# Shaping a minibinder for diaminopimelate epimerase

This site on diaminopimelate epimerase from Bacteroidales poses a mixed chemical problem. Its strands carry a few nonpolar side chains, while the neighboring loops are rich in charged ones. A binder has to displace water from this surface without leaving buried polar groups short of partners.

The target sequence: MSSVRLFKYSGAGNDFIVLADGFEPVGHDGVLAGDFGSEGTVSAALPEEASGYGDPEVIRRLCDRRTGFKAADGRIGADGLMMLSPSADADFRMEYYNSDGSGGMMCGNGGRCIVAFADFLGIRPAEGKAFVFEAPDGLHTGEILSRNGSRCIVRLKMIDAFGLKRVLGGRFLNTGTRHFVLFTDDVEAVDVAAKGAELRWNPEFSPEGANVNFVSPLPDGSLKIRTFEKGVEAETLACGTGITAAAIAAWNEGIPPAGQDGDIVRYRLHARTDELSVDFRPGRPDTEDSRPREVPQPGVTASDVYLTGPAERIA

The starting binder, 63 residues in three helices: MKIAERGERRLESEDPDELMRAYKVLAAYIKLMYSELTDEEIKRLEETMEMLMAKYLEAKARQ

The two are predicted to dock like this:
Amino acid sequence: MSSVRLFKYSGAGNDFIVLADGFEPVGHDGVLAGDFGSEGTVSAALPEEASGYGDPEVIRRLCDRRTGFKAADGRIGADGLMMLSPSADADFRMEYYNSDGSGGMMCGNGGRCIVAFADFLGIRPAEGKAFVFEAPDGLHTGEILSRNGSRCIVRLKMIDAFGLKRVLGGRFLNTGTRHFVLFTDDVEAVDVAAKGAELRWNPEFSPEGANVNFVSPLPDGSLKIRTFEKGVEAETLACGTGITAAAIAAWNEGIPPAGQDGDIVRYRLHARTDELSVDFRPGRPDTEDSRPREVPQPGVTASDVYLTGPAERIA
Amino acid sequence: MKIAERGERRLESEDPDELMRAYKVLAAYIKLMYSELTDEEIKRLEETMEMLMAKYLEAKARQ
């Protein structure tokens, strides 16, 4: 039995320590098929079994930006830790932990990374091209569209978006979380800290508030996004639900999509150095099923929603 | 479809925790894939969920 090996992945600049737990050994070459370089080390004693990596103190030490896990690219620590394990009910199960050791919610960057990691380990979808996997916040799907060395492009299924309304000169909608989207000529000119906080606390969104996304079109037909995150109360990387909200709001605003195939539209978005894309069907698909499908939120704004973006194993 | 086969296989379980987990997975799958599932696929998944719930209640009654 090989010792537990730690890996590091990045999804659009959001980095994670990842490891596998509970898989049948096939030989360390087969389970650890990739090369992650010479720099996967830490300064403190670590558990020999993957089950010890759920200990909040171990997670905090590994994720620490000064003394934690040193990746091959020289970066220390991580934004979080993810464990991948077998599932009888899906293709695999993942656990997600924040850098402080608390249990977290899986994000779109983490979701793409865990799919890429499953593929790297030799795990295959049981049916079709997309993995179906469990996470702390529910069930997800993800398909690898392309591989180039340690970098994958991953397509994640997102839930239907709903509740779009025009407010405060922008758009509010729910893509899994509450997002406000405001279009501007140049996001780089926006004081995101000040303006985001003002909108975040605006009475229109009371009492729950909203994440605030500033979006500008670029000359090549793509969008650029900057986000003020509720709860963090500062500018952060745009999350998958925010990027999805921006694309859907762009359609409603009349901004031309990057592409269209029948009823499906696609937008390209830049979050830092990486490009992501969102494709969706505006509105709700028709159905002949006479049973109503309950929607406790206002009506469906977009269906068949997918988020596509990179995931990279750091070498 | 493999998600449905997995749910149907769980009907063989006597463990109420496994039965409830399988029920929740199928419910989450319908929610996630609603716009992409056919009416027949939804019906199959919902029928399996009904059987899982019935088995769950039987297993709990034996405790």

All structures here, and all verdicts on whether a change helps or hurts binding, are computed rather than measured. Each mutant is built from and compared with the working design, the best one so far.

Mutant 1. The binder takes R to K at position 6, S to N at 35 and E to N at 46. R6 forms a salt bridge with target D91, S35 hydrogen-bonds to target D304, and E46 has no steady partner. The prediction is that this mutant will lose much of its affinity. It cannot be placed reliably on the target. Lysine may be a poor substitute for arginine's broad hydrogen-bonding group, though the other replacements could contribute.

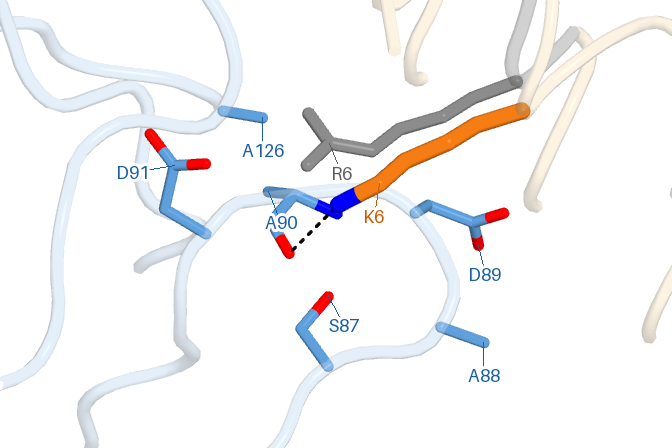
R to K at position 6, with the old side chain gray, the new one orange, and target residues including D89, A90 and D91 blue. Each close-up shows one of several predicted models, with close polar atoms joined by dashes; some don't hold up in repeat predictions, and the text doesn't count them.

Mutant 2. Next come I to Y at position 3 and E to D at 36. I3 grazes target D89 and V132, while E36 hydrogen-bonds to target Y306. For predicted binding, the pair is harmful. No dependable pose emerges. The shorter aspartate might fail to reach target Y306, but the two effects cannot be separated.

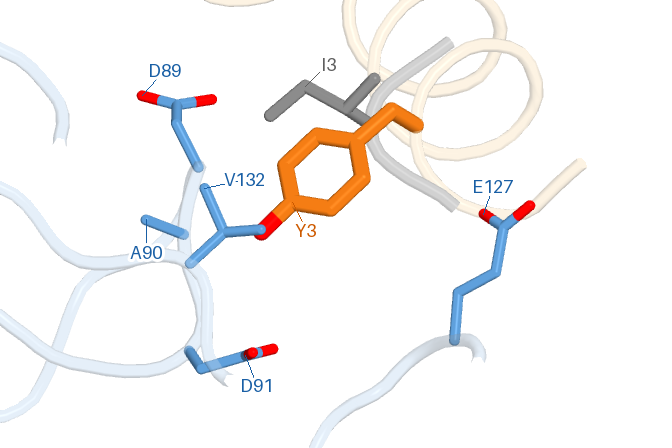
I to Y at position 3, near target D89, D91, E127 and V132.

Mutant 3. This combines V to G at position 25, M to R at 33 and Y to E at 34. V25 rests against target D89, E134 and L139, M33 against target K157, and Y34 against target R293. Under these replacements, modelled binding is far worse, and the binder's placement is uncertain. Glycine plausibly removes packing and loosens the second helix, while the new charges may add trouble.

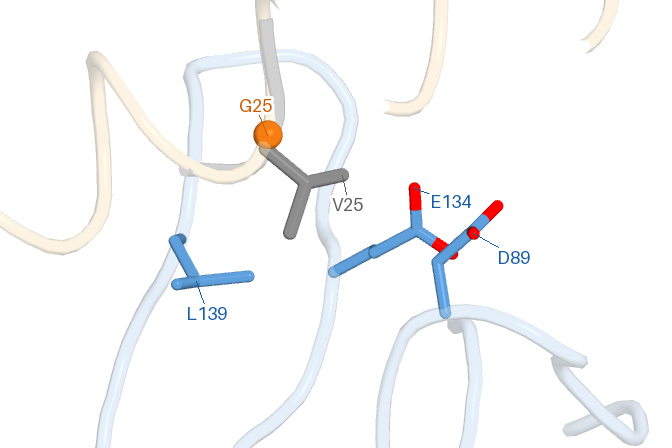
V to G at position 25, overlaid on the earlier pose beside target D89, E134 and L139.

Mutant 4. The replacements are V to F at position 25, facing target D89, E134 and L139, and K to R at 31, which has no stable contact. In this mutant, the computed interaction is strengthened, and both are carried forward. F25 lies against target D89, A90 and L139, and binder L32 now reaches that leucine too. Since R31 still lacks a partner, the likelier cause is the ring covering more surface than valine can.

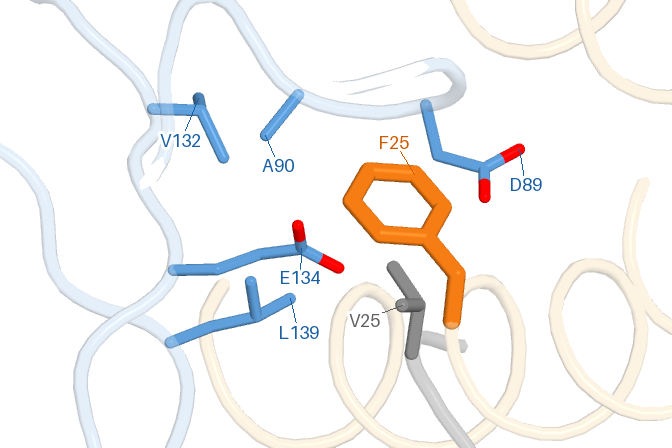
V to F at position 25, with target D89, A90, V132, E134 and L139.

Mutant 5. The first helix takes I to Y at position 3, G to A at 7 and R to K at 9. Only I3 has a steady contact, a backbone hydrogen bond to target E127. Set against the working design, the mutant is predicted to bind tighter, so all three stay. Y3 packs against target D91, A126 and V132, and hydrogen-bonds to D91 and the A126 backbone. A7 brushes target D89, and K9 stays free. Tyrosine's ring and hydroxyl seem suited to this partly polar patch, and alanine may steady the helix.

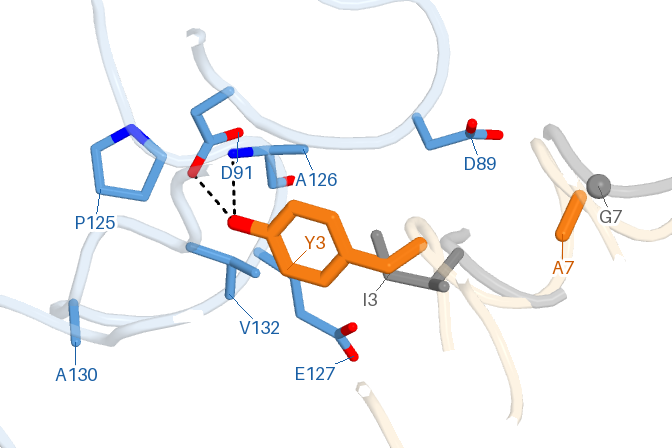
I to Y at position 3 and G to A at 7, near target D89, D91, A126 and V132.

Mutant 6. Here Y to Q at position 29 joins S to E at 35. Y29 lightly touches target L139, and S35 hydrogen-bonds to target D304. Judged against the working design, the mutant's predicted hold is much looser. There is no trustworthy pose to inspect, but glutamate could repel target D304, and glutamine gives up an aromatic surface.

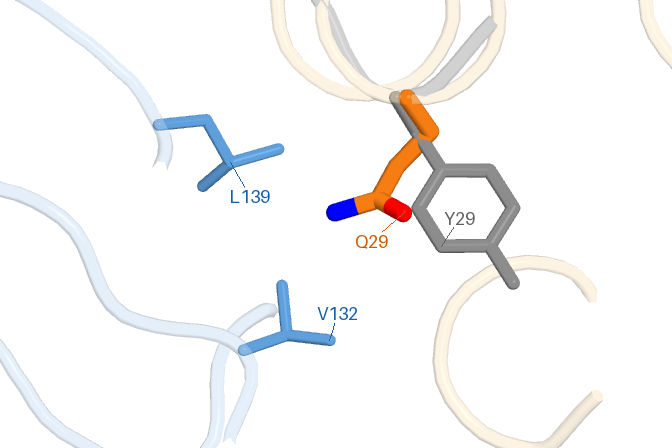
Y to Q at position 29, overlaid on the earlier pose beside target V132 and L139.

Mutant 7. The third helix receives T to I at position 48 and A to V at 59, neither in steady contact with the target. This mutant is expected to gain affinity, and it becomes the working design. The new side chains also stay off the interface, although binder F25 picks up target V132. The contacts offer no direct explanation.

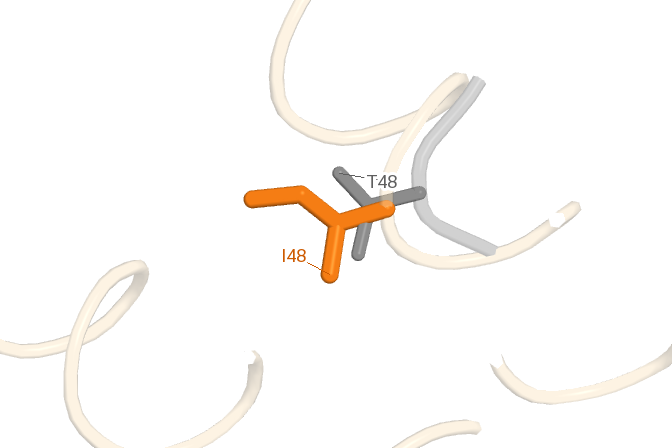
T to I at position 48, with no target residue close enough to draw.

Mutant 8. This pairs Y to I at position 3 with L to M at 32. Y3 hydrogen-bonds to target D91 and A126, while L32 lies across target L139, H140, T141 and K157. For computed binding, the pair is very harmful. I3 contacts only target E127. M32 keeps its packing and adds target V132, but loses a backbone hydrogen bond to target K157. The loss of tyrosine's bonds is a plausible cause, though methionine may share the blame.

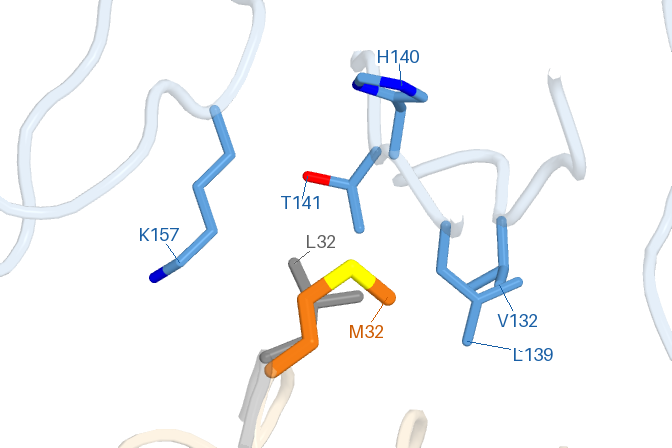
L to M at position 32, with target V132, L139, H140, T141 and K157.

Mutant 9. The replacements are R to V at position 6 and F to M at 25. R6 pairs with target D91 and hydrogen-bonds to the backbone of target D89 and A90. F25 covers target D89, A90, V132 and L139. Under these changes, predicted binding is far worse, with no convincing pose. Valine cannot supply arginine's charge or hydrogen bonds, and flexible methionine probably imitates a flat ring poorly.

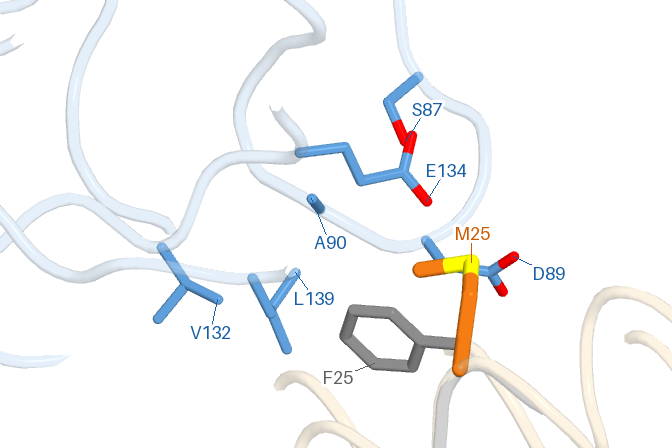
F to M at position 25, overlaid on the earlier pose near target D89, A90, V132 and L139.

Mutant 10. This carries M to L at position 1, A to F at 28 and L to M at 32. M1 grazes target E127, A28 sits against target L139, and L32 spans target L139 through T141 and K157. The modelled interaction is greatly weakened. L1 and F28 keep the same partners, but M32 loses target L139 and T141. The ring may crowd its neighbor, or branched leucine may simply fit better at 32, which would also agree with mutant 8.

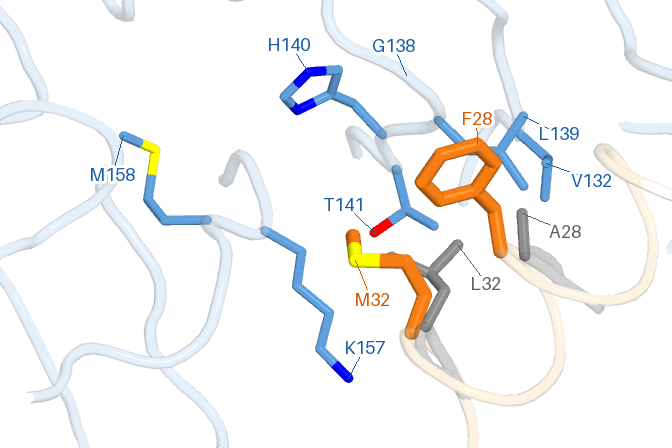
L to M at position 32 and A to F at 28, near target L139, H140, T141 and K157.

Mutant 11. Next are R to E at position 21, which just brushes target D89, and L to E at 57, which has no regular partner. Compared with the working design, the mutant binds tighter in the prediction, and both replacements are kept. E21 still only skims the target and E57 stays clear, while binder R10 gains packing with target D89 and binder Y34 with target P292. The glutamates' own contacts do not explain the gain.

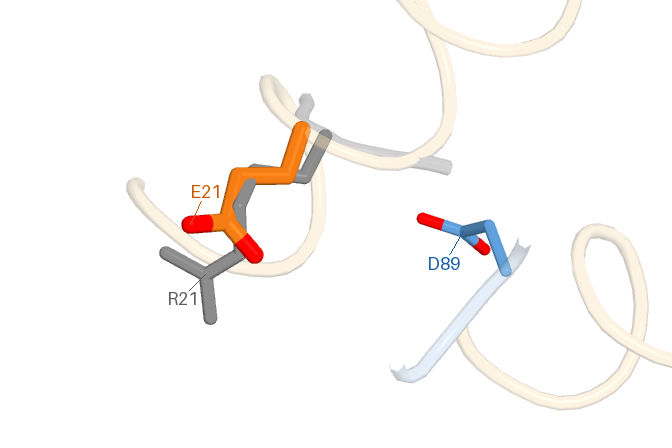
R to E at position 21, beside target D89.

Mutant 12. This combines A to K at position 7, L to E at 37 and I to D at 42. A7 grazes target D89, loop residue L37 makes a backbone hydrogen bond to target R291, and I42 leans on that same arginine. The mutant's computed hold is much looser than the working design's, and its placement is unresolved. Putting charges in place of nonpolar side chains may disturb the binder's own packing.

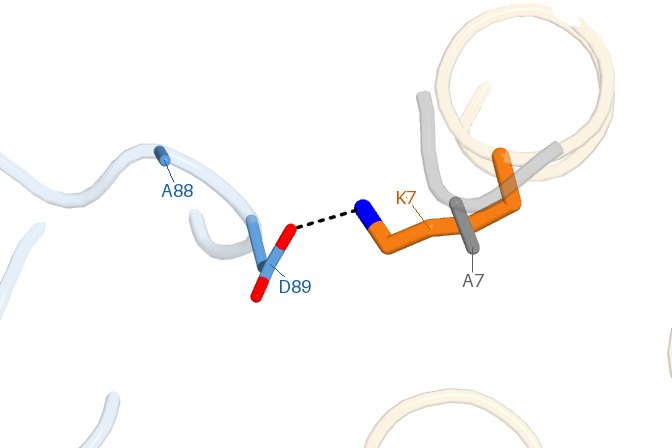
A to K at position 7, near target A88 and D89.

Mutant 13. Here F to Y at position 25 comes with E to D at 46. F25 covers target D89, A90, V132 and L139, and E46 just reaches target P292. The mutant is predicted to lose a great deal of affinity. Y25 loses target V132, binder Y29 loses target V132 and L139, and D46 has no steady contact. The added hydroxyl may be hard to accommodate, nudging both rings off the nonpolar patch.

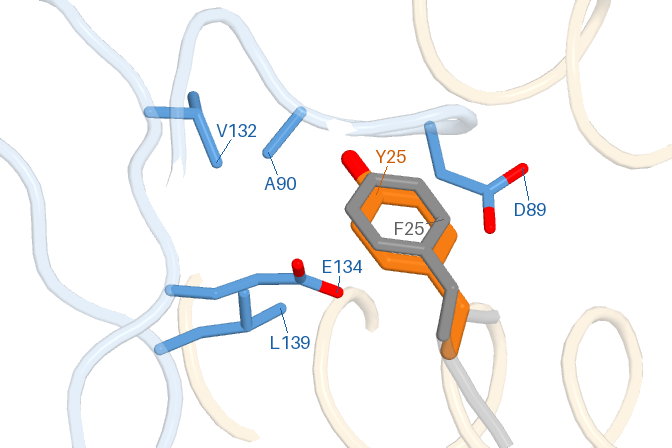
F to Y at position 25, with target D89, A90, V132, E134 and L139.

Mutant 14. F to Y at position 25 is now paired with Y to M at 34. F25 has the same partners as before, and Y34 lies along target R291, P292 and R293, hydrogen-bonding to that loop. In this mutant, the predicted interaction suffers badly. Y25 again misses target V132, and M34 only grazes target R291. The repeat casts suspicion on the hydroxyl at 25, though losing the loop contacts could also matter.

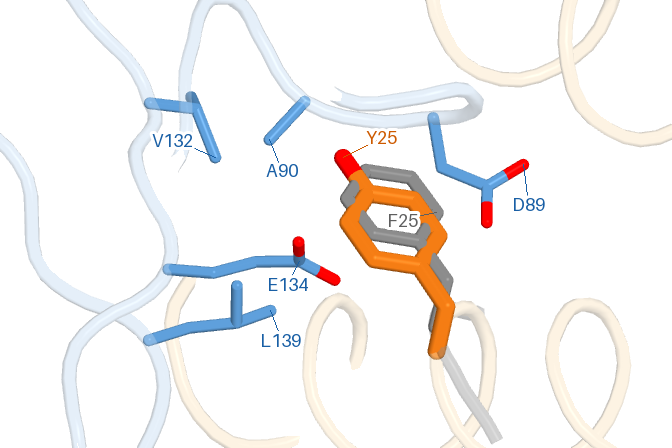
F to Y at position 25 in this mutant, near target D89, A90, V132 and L139.

Mutant 15. The replacements are Y to I at position 3, M to E at 33 and A to E at 54. Y3 engages target D91, A126 and V132, M33 skims target T141, and A54 has no steady partner. Under this combination, computed binding is far worse. E33 gains a salt bridge with target K157 and E54 stays free, but I3 again reaches only target E127. The new ion pair apparently cannot offset the losses, which also include packing by binder R10, Y29 and Y34.

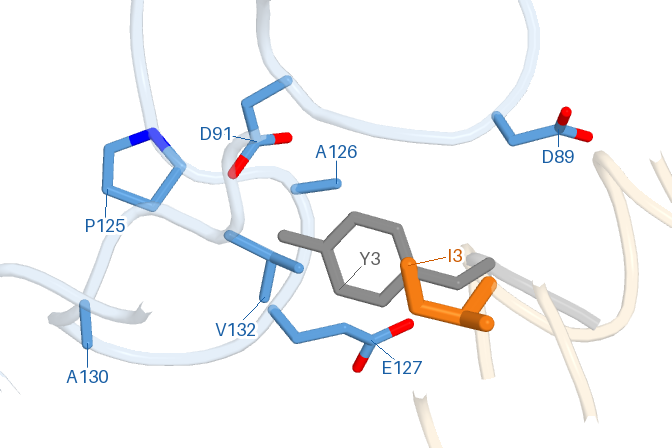
Y to I at position 3, near target D91, A126, E127 and V132.

Mutant 16. This takes R to H at position 6 and F to I at 25. R6 grips the target loop from D89 to D91, and F25 spans from that loop to target V132 and L139. The modelled interaction is severely weakened, and no reliable pose results. Histidine is shorter than arginine and mostly neutral, and isoleucine lacks a broad ring, so either could be responsible.

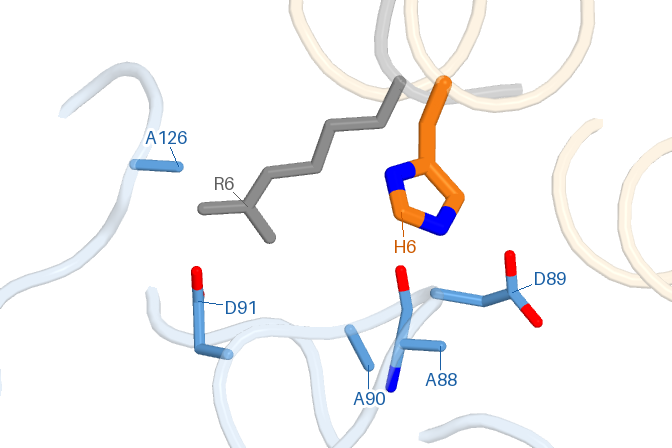
R to H at position 6, near target D89, A90 and D91.

The best design overall is mutant 11, predicted to bind far better than the start. It accumulates Y3, A7, K9, E21, F25, R31, I48, E57 and V59.

Its sequence: MKYAERAEKRLESEDPDELMEAYKFLAAYIRLMYSELTDEEIKRLEEIMEMLMAKYEEVKARQ

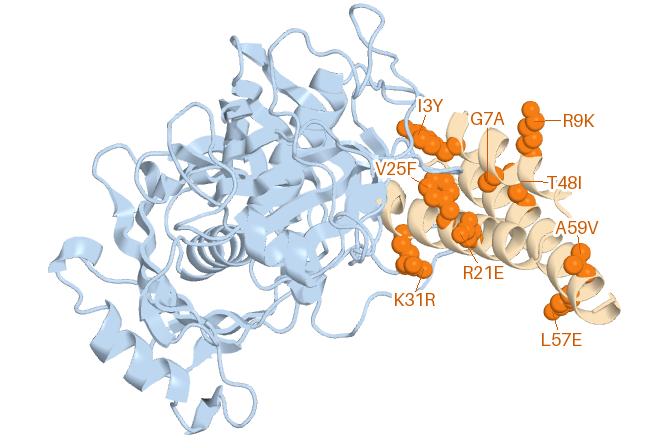
The final complex, with the target pale blue, the binder pale orange and side chains that differ from the start as orange spheres.

On the binder's first helix, the predictions favor hydrogen-bond donors facing the target's acidic loop: tyrosine at 3 and arginine at 6 for target D91, and arginine at 10 for target D89. On the second helix, they favor phenylalanine at 25, alanine at 28, tyrosine at 29 and leucine at 32, together covering the surface around target V132 and L139. Farther along, binder S35 and E36 hydrogen-bond to target D304 and Y306, while binder Y34, L37, D39 and I42 hold the loop around target R291.

The predictions disfavor mutants that shorten binder R6, remove the tyrosine at 3, shrink F25 or give it a hydroxyl, put methionine at 32, or place acids at 35, 37 and 42. Because every mutant combines replacements, these preferences are inferences, best supported where the pattern recurs, at positions 3, 6, 25 and 32.